Q: A lysine stands on one strand of the target, beside a mostly nonpolar patch. What is this protein, and what faces it?

A: It is a bacterial secretion system C-terminal sorting domain-containing protein, or possibly one domain of it, faced by a helical minibinder of 68 residues. All structures and binding effects here are inferred by computation, not observed.

Q: These are the starting sequences.

Target: MHLTLMDAVGVSDENINPSNYKLYAPYPNPFNPITTIQYQLPERSNVSISIYDMNGRFVKNLINNTQNAGLRSIQWDATNHKALNVTAGVYLYKIEAGTFIDTKKMVLLK

Binder: SEAEILFELAEMLDDLIDQGQFDTAKQLFRLFNRMLRDYAKKNGPDEEDVRRGRRIGRRVYRRYKRLQ

Co-folded model of the target and the binder:
Amino acid sequence: MHLTLMDAVGVSDENINPSNYKLYAPYPNPFNPITTIQYQLPERSNVSISIYDMNGRFVKNLINNTQNAGLRSIQWDATNHKALNVTAGVYLYKIEAGTFIDTKKMVLLK
Amino acid sequence: SEAEILFELAEMLDDLIDQGQFDTAKQLFRLFNRMLRDYAKKNGPDEEDVRRGRRIGRRVYRRYKRLQ
Repeated sequence: MHLTLMDAVGVSDENINPSNYKLYAPYPNPFNPITTIQYQLPERSNVSISIYDMNGRFVKNLINNTQNAGLRSIQWDATNHKALNVTAGVYLYKIEAGTFIDTKKMVLLK
Repeated sequence: SEAEILFELAEMLDDLIDQGQFDTAKQLFRLFNRMLRDYAKKNGPDEEDVRRGRRIGRRVYRRYKRLQ
């Protein structure tokens, strides 16, 4: 068995910077009406997270600022950029953090 | 593609049923069927992915009813 840094410092590693960028699956998924989008930054980065519908139409930018390294999260409450509720369906969330880009899907139920 | 999304929803349906989350599975199944209907309208009833989607829908429905 390979011992990891987590074994050495206990069960929580939230104070230890990740070694890579990653976009996680949202939780809950499916959701109604709030989900949490988790991501990790290995270094201080300019981070943009945007929501699109299935047709690629812009729905909302959740965050666009500089963030320090670490495990990060942000919520989406199923509203668009005009603060209006969107319809049930499949949505995309896209992260841009420096040169890291990733996109995942999430399912809104009503 | 739109068809790939339908099949991903089907996987999610199976997972929800496995976990006993039947109310959530029911709501997701309604969304799946709506999206499948729209896809079939665009692509025709005999399109391969439409037929596959309908087979999946029947399977999910029977599984859901057996496990309640």

How do they meet?

A: On the binder's first helix, Ile5, Leu9 and Met12 lie across target Pro30, Val90, Lys105 and Val107, and Glu8 forms a salt bridge with that lysine. On its second helix, Gln27 and Leu28 touch target Leu109, Leu31 covers target Gly89, Arg34 hydrogen-bonds to the backbone of target Ala88, and Met35 meets target Val90. Each candidate carries binder substitutions and is compared with the baseline, the best design so far.

Q: Is Glu8Ala likely to make the binder stickier toward the target?

A: No, likely less sticky. Alanine has neither the charge nor the reach to pair with target Lys105, and binder Met12 also loses touch with target Pro30. The missing salt bridge is the probable cause, and the starting design remains the baseline.

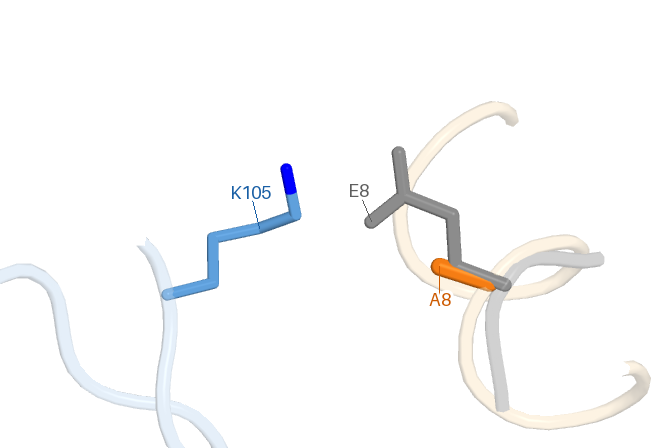
Glu8Ala beside target Lys105, with the old side chain gray, the new one orange and target residues blue. Each close-up shows one of several predicted models, with close polar atoms joined by dashes; the text counts only contacts that most of the models share.

Q: Does Gln27Gly make this binder stickier?

A: No, it is predicted to be less sticky. Glutamine rests against target Leu109, which glycine only grazes. Removing the side chain probably costs packing and may loosen the second helix, so Gln27 stays.

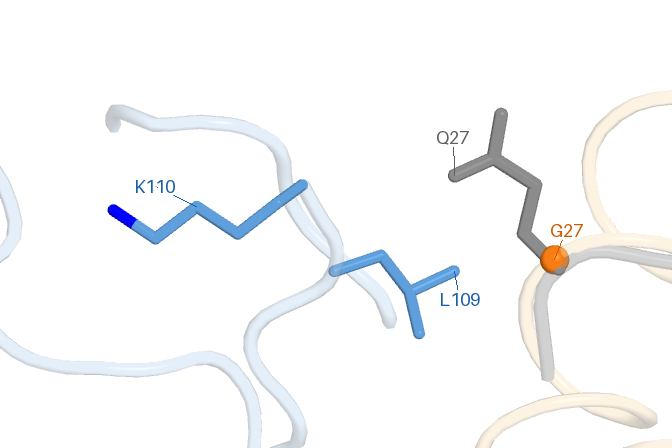
Gln27Gly with target Leu109 and Lys110.

Q: Is binding lost with Asp14Glu+Gln27Arg?

A: No, a gain is predicted. Binder position 27 trades its contact with target Leu109 for one with Lys110, plausibly through arginine's longer reach. Position 14 has no lasting target contact in either form, though glutamate generally suits a helix better than aspartate. Either could contribute, and both enter the baseline.

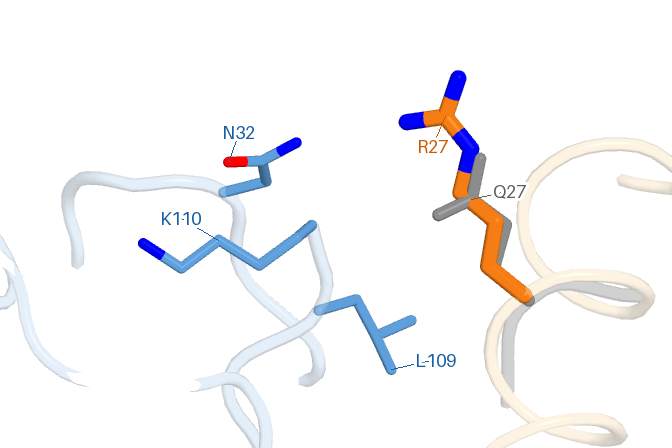
Gln27Arg with target Asn32, Leu109 and Lys110.

Q: Is Glu8Ile likely to make the binder stickier?

A: No, likely far less sticky. The salt bridge to target Lys105 is no longer possible, and no reliable bound arrangement emerges. Isoleucine branches close to the backbone and suits helices less well than alanine, which may add to the cost of losing the charge. Glu8 stays.

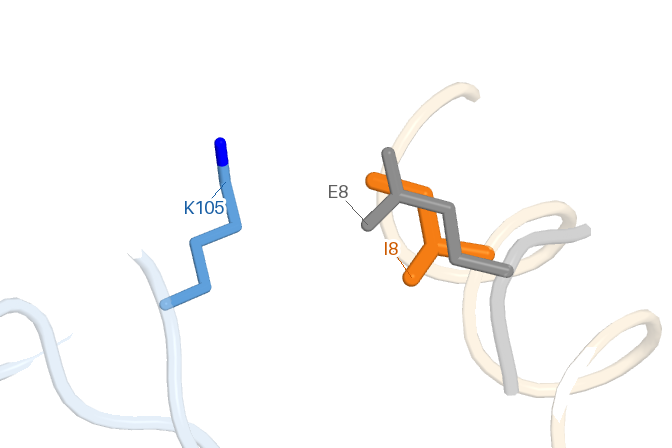
Glu8Ile with target Lys105.

Q: Does Glu8Asp+Arg27Gln make it stickier?

A: No, predicted binding weakens. Binder Asp8 still bridges to target Lys105 and lies against it, while Gln27 replaces arginine's packing on target Lys110 with a hydrogen bond to its backbone. Shorter side chains may fit less comfortably, but the cost cannot be assigned to either one. Neither is kept.

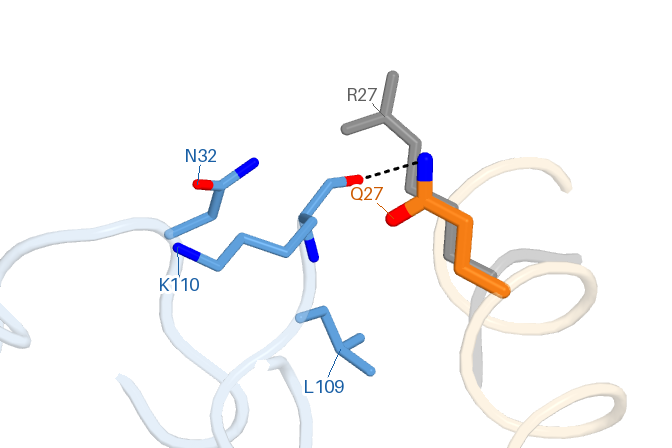
Arg27Gln with target Asn32, Leu109 and Lys110.

Q: Is binding lost with Gln21Arg?

A: No, it is expected to be preserved at about the same level. This binder loop position makes no sustained target contact with either side chain, so the added charge has no evident partner there. The baseline keeps glutamine.

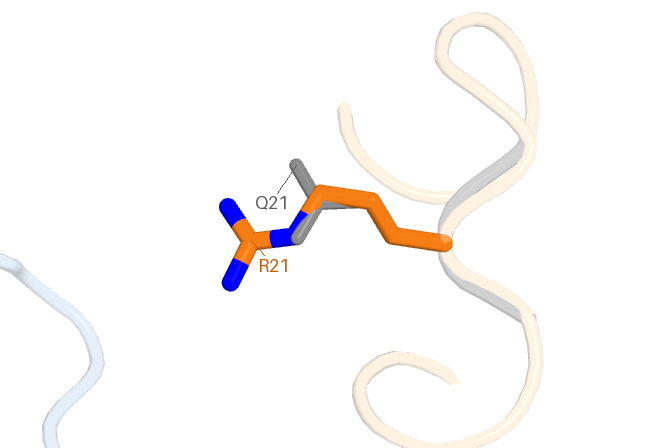
Gln21Arg, with no target residue near enough to draw.

Q: Is Glu8Val likely to make the binder stickier?

A: No, likely much less sticky, and it is set aside. The salt bridge gives way to a complex that cannot be modelled with confidence. Valine is uncharged and branched like isoleucine, supporting the inference that this position needs both a partner for target Lys105 and a side chain comfortable in a helix.

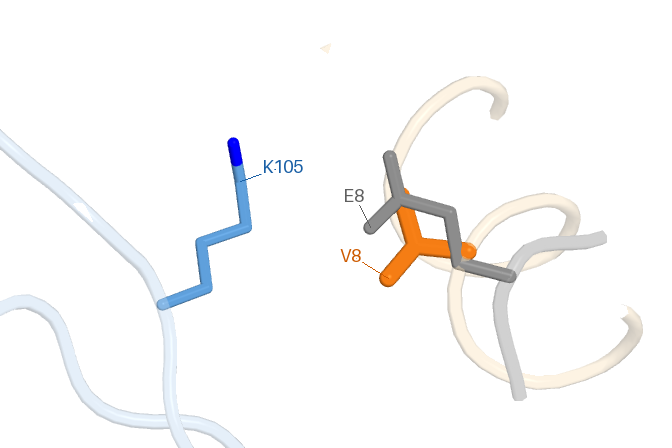
Glu8Val with target Lys105.

Q: Does Leu9Phe+Leu31Val make it stickier?

A: No, predicted binding falls sharply. In the baseline, binder Leu9 sits on target Val90 and Val107, and Leu31 on target Gly89. The candidate has no dependable placement. A ring may crowd the valines, or the shorter side chain may fall short of the glycine. Both leucines stay.

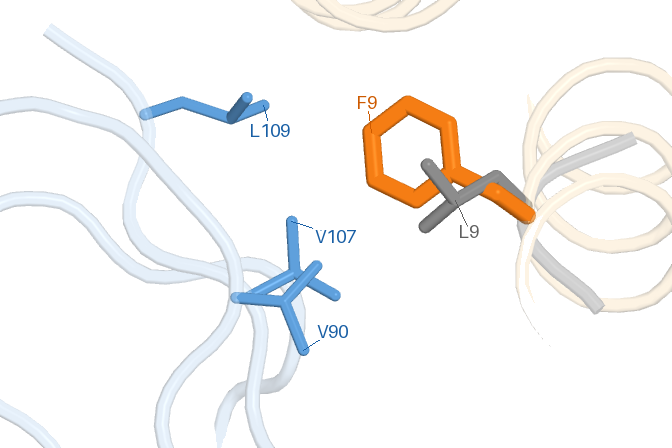
Leu9Phe, laid onto the earlier design's pose, with target Val90, Val107 and Leu109.

Q: Is binding lost with Val50Ala?

A: No, it is predicted to improve, and Ala50 joins the baseline. Neither residue at this position in the binder's third helix holds a target contact, so the contacts do not explain the gain. Alanine favors helices more than valine does and may steady the fold.

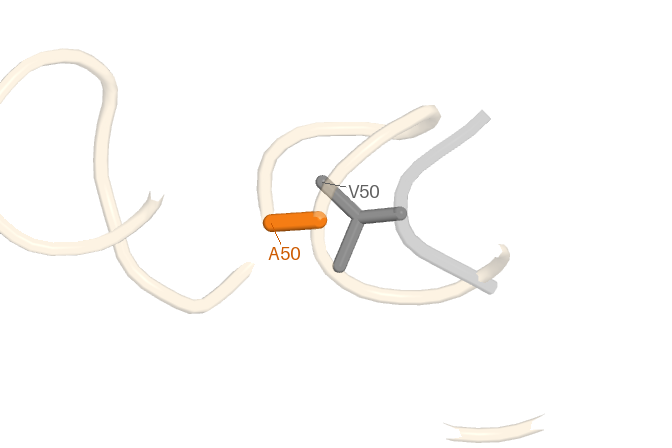
Val50Ala, with no target residue within drawing range.

Q: Is Ile5Leu+Leu31Ala likely to make the binder stickier?

A: No, likely far less sticky. Baseline Ile5 fits among target Met54, Val90 and Lys105, while Leu31 spans target Gly89 and Leu109. With one reshaped and the other cut back, the binder finds no convincing position. Lost nonpolar packing is a reasonable explanation, though each substitution's share is unknown. Neither carries forward.

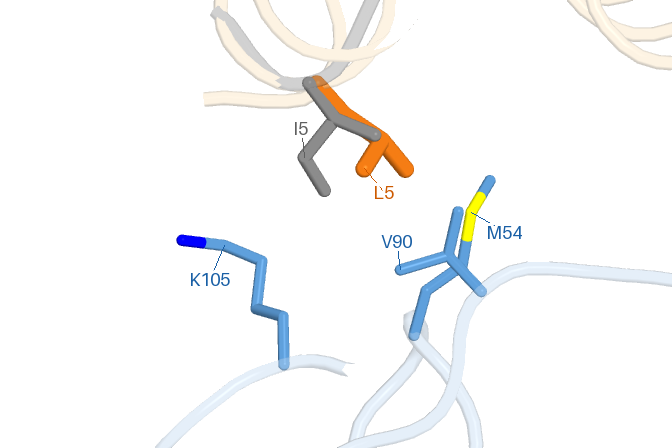
Ile5Leu, superimposed on the earlier design's pose, with target Met54, Val90 and Lys105.

Q: Does Gln21Arg+Gly53Ile make it stickier?

A: Yes, stickier by prediction, and both enter the baseline. Neither position engages the target before or after, but binder Arg27 gains contact with target Leu109. Gln21Arg alone made little difference on an earlier baseline, which points tentatively to Gly53Ile. Replacing a flexible glycine may firm up the third helix and its support of the other two.

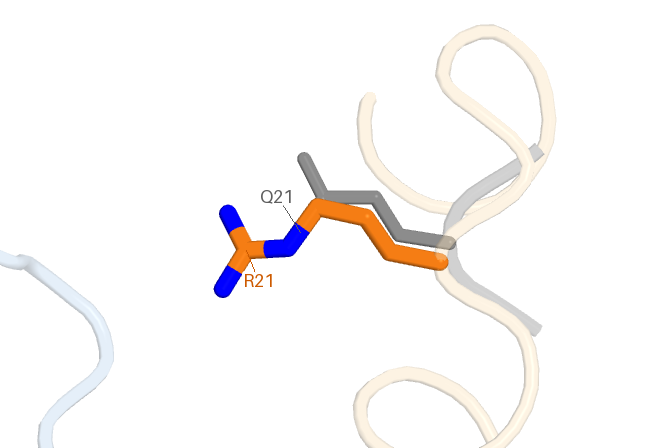
Gln21Arg, with no target residue close enough to show.

Q: Is binding lost with Leu9Ile+Leu16Met?

A: Yes, modelled binding declines. Binder Leu9 lies on target Val90 and Val107, whereas isoleucine just brushes Val90. Met16 does not maintain leucine's contact with target Pro30. Both replacements are nonpolar, so shape appears to matter as well as greasiness. The baseline is unchanged.

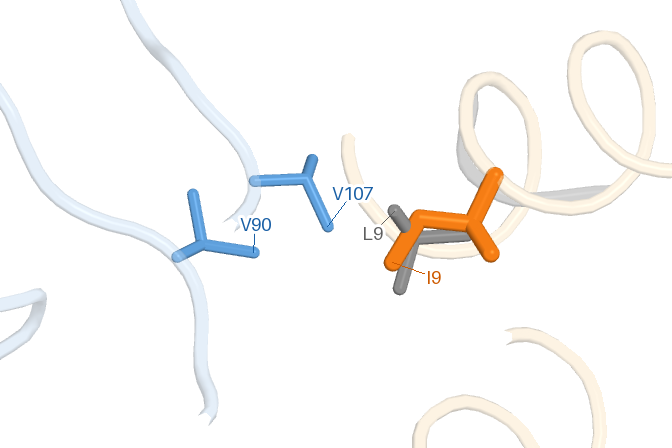
Leu9Ile with target Val90 and Val107.

Q: Is Arg27Tyr+Arg30Gln likely to make the binder stickier?

A: No, likely much less sticky. Binder Tyr27 still touches target Leu109 but gives up arginine's packing and backbone hydrogen bond at target Lys110. Position 30 loses its faint touch on that lysine, and binder Leu9 leaves target Val107. The pair seems to release this edge of the site, so both arginines stay.

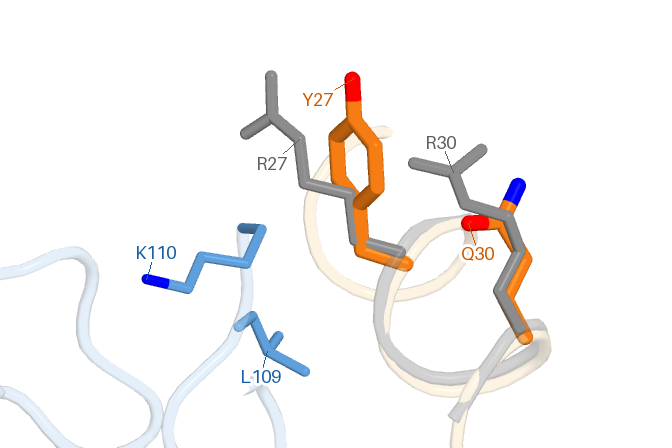
Arg27Tyr+Arg30Gln with target Leu109 and Lys110.

Q: Does Leu28Ser+Leu31Phe make it stickier?

A: No, a large loss is predicted. Both binder leucines press on target Leu109, with Leu31 also covering Gly89, and the candidate yields no trustworthy complex. Small, polar serine could leave a gap, while phenylalanine could be too bulky over the glycine. The pair is dropped.

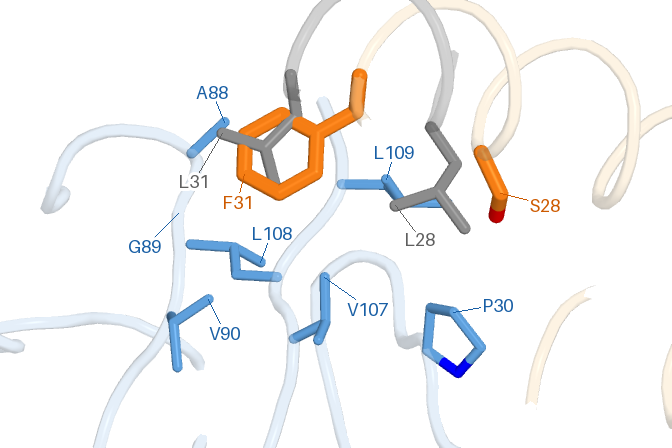
Leu28Ser+Leu31Phe with target Pro30, Ala88, Gly89, Val90, Val107, Leu108 and Leu109.

Q: Is binding lost with Glu2Ser+Leu31Ile?

A: Yes, computed binding declines steeply. Binder Glu2 rests on target Met54, which serine hardly reaches. Ile31 keeps target Gly89 but loses Leu109, and binder Leu9 loses target Val107. Packing thins on both helices, which probably explains the result without singling out either substitution. Neither is retained.

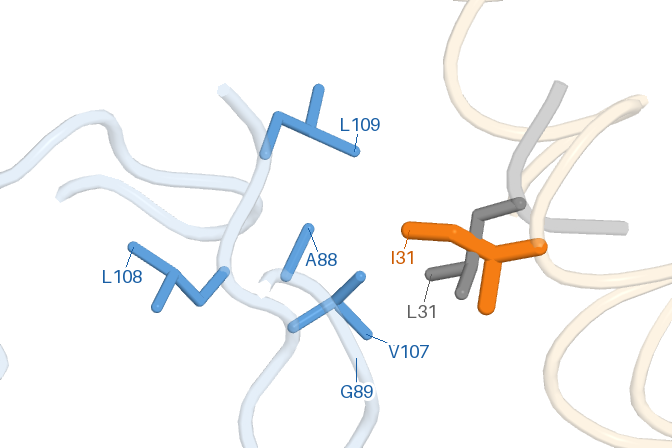
Leu31Ile with target Ala88, Gly89, Val107, Leu108 and Leu109.

Q: Is Asp38Asn+Val60Ile likely to make the binder stickier?

A: No, likely about unchanged. These positions, in the binder's second and third helices, have no persistent target contacts before or after. Removing a charge at one and adding a little bulk at the other seems tolerated, and the baseline stands.

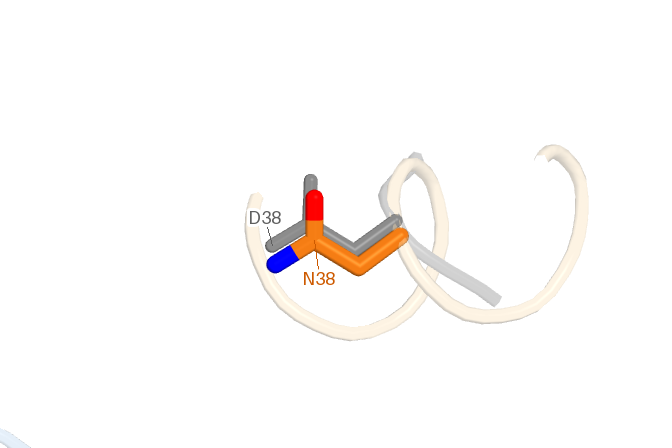
Asp38Asn, with no target residue near enough to appear.

Q: Does Glu2Leu+Leu28Tyr make it stickier?

A: No, it is expected to be far less sticky. The baseline sets Glu2 against target Met54 and Leu28 against target Leu109, but the candidate's placement is too uncertain to read contacts from. Tyrosine may be too large for its spot, although the leucine at position 2 could also be responsible. Neither is adopted.

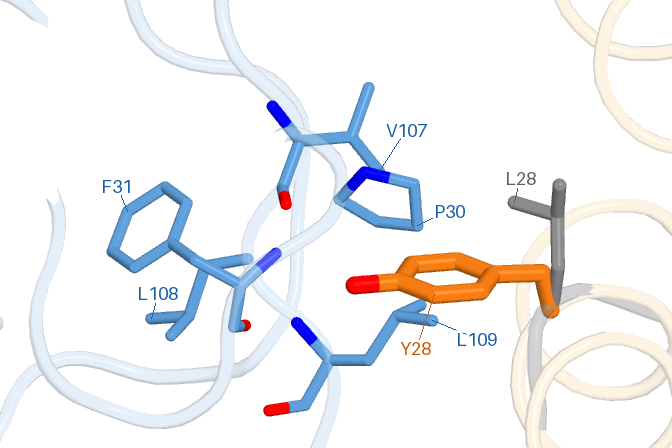
Leu28Tyr, overlaid on the earlier design's pose, with target Pro30, Phe31, Val107, Leu108 and Leu109.

Q: Is binding lost with Glu2Gln+Leu31Tyr?

A: Yes, predicted binding drops heavily. Binder Gln2 preserves the contact with target Met54. Tyr31 keeps target Gly89, leaves Leu109, and gains both packing and a backbone hydrogen bond at Val90. However, binder Leu9 loses target Val90 and Val107, and Arg27 loses target Leu109. The ring may make its own contacts at its neighbors' expense, though it is not tried alone. The baseline holds.

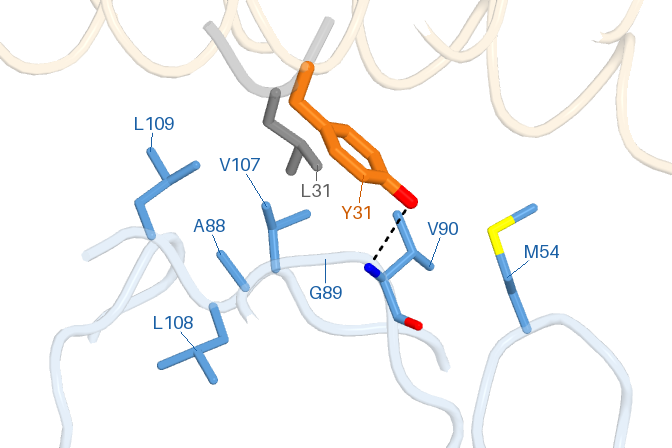
Leu31Tyr with target Met54, Ala88, Gly89, Val90, Val107, Leu108 and Leu109.

Q: Is Ile5Ser+Met35Glu likely to make the binder stickier?

A: No, likely far less sticky, and the pair is dropped. Binder Ser5 still touches target Lys105 and adds a hydrogen bond to it, but loses Val90. Met35 lies on target Met54 and Val90, whereas glutamate only skims Met54. Binder Arg27 also slips off target Leu109. The new hydrogen bond apparently cannot repay the loss of nonpolar cover around the valine.

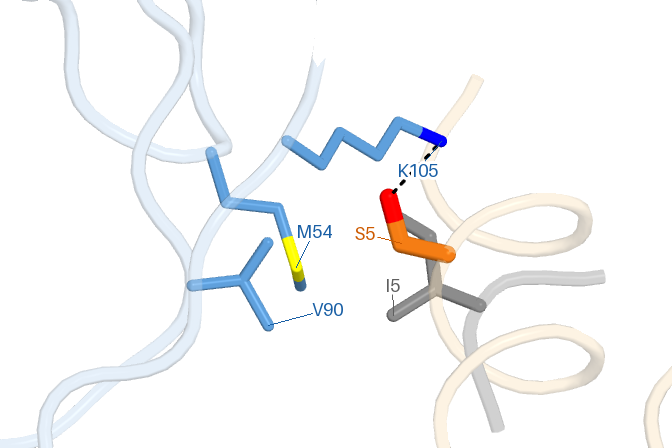
Ile5Ser with target Met54, Val90 and Lys105.

Q: Which design comes out best overall?

A: The one carrying Asp14Glu+Gln21Arg+Gln27Arg+Val50Ala+Gly53Ile. It is predicted to bind far better than the start, with a confidently modelled interface. Of the changed residues, only Arg27 holds a steady contact with the target.

Final binder: SEAEILFELAEMLEDLIDQGRFDTAKRLFRLFNRMLRDYAKKNGPDEEDARRIRRIGRRVYRRYKRLQ

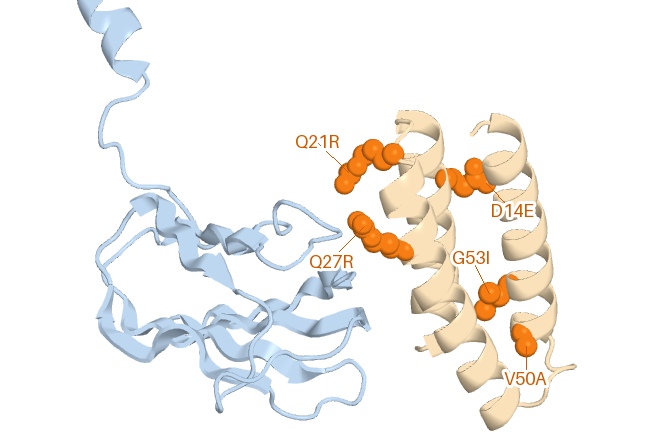
The whole final complex, with the target pale blue, the binder pale orange and side chains that differ from the start as orange spheres.

Q: What does this target want from a binder?

A: The predictions favor closely fitted nonpolar side chains on two helices. On the first, binder Ile5 and Leu9 cover target Val90, Leu9 and Met12 cover Val107, and Met12 and Leu16 meet Pro30. On the second, binder Leu28 and Leu31 hold target Leu109, Leu31 covers Gly89, and Met35 spans Met54 and Val90.

Around that patch they favor long charged side chains: binder Glu8 pairing with target Lys105, and Arg27 lying along target Leu109 and Lys110 while hydrogen-bonding to the latter's backbone. Binder Glu2 also rests on target Met54, and Arg34, which is never varied, bonds to the backbone of target Ala88. Behind the interface, Ala50 and Ile53 accompany predicted gains, possibly by steadying the third helix.

They disfavor nonpolar replacements at binder position 8, especially branched ones, and glycine at 27. They also disfavor candidates with rings at 9, 27, 28 or 31, smaller or reshaped replacements for the interface leucines, or polar residues at 5 and 35. Those last warnings come from paired substitutions, so they are less certain for any single position.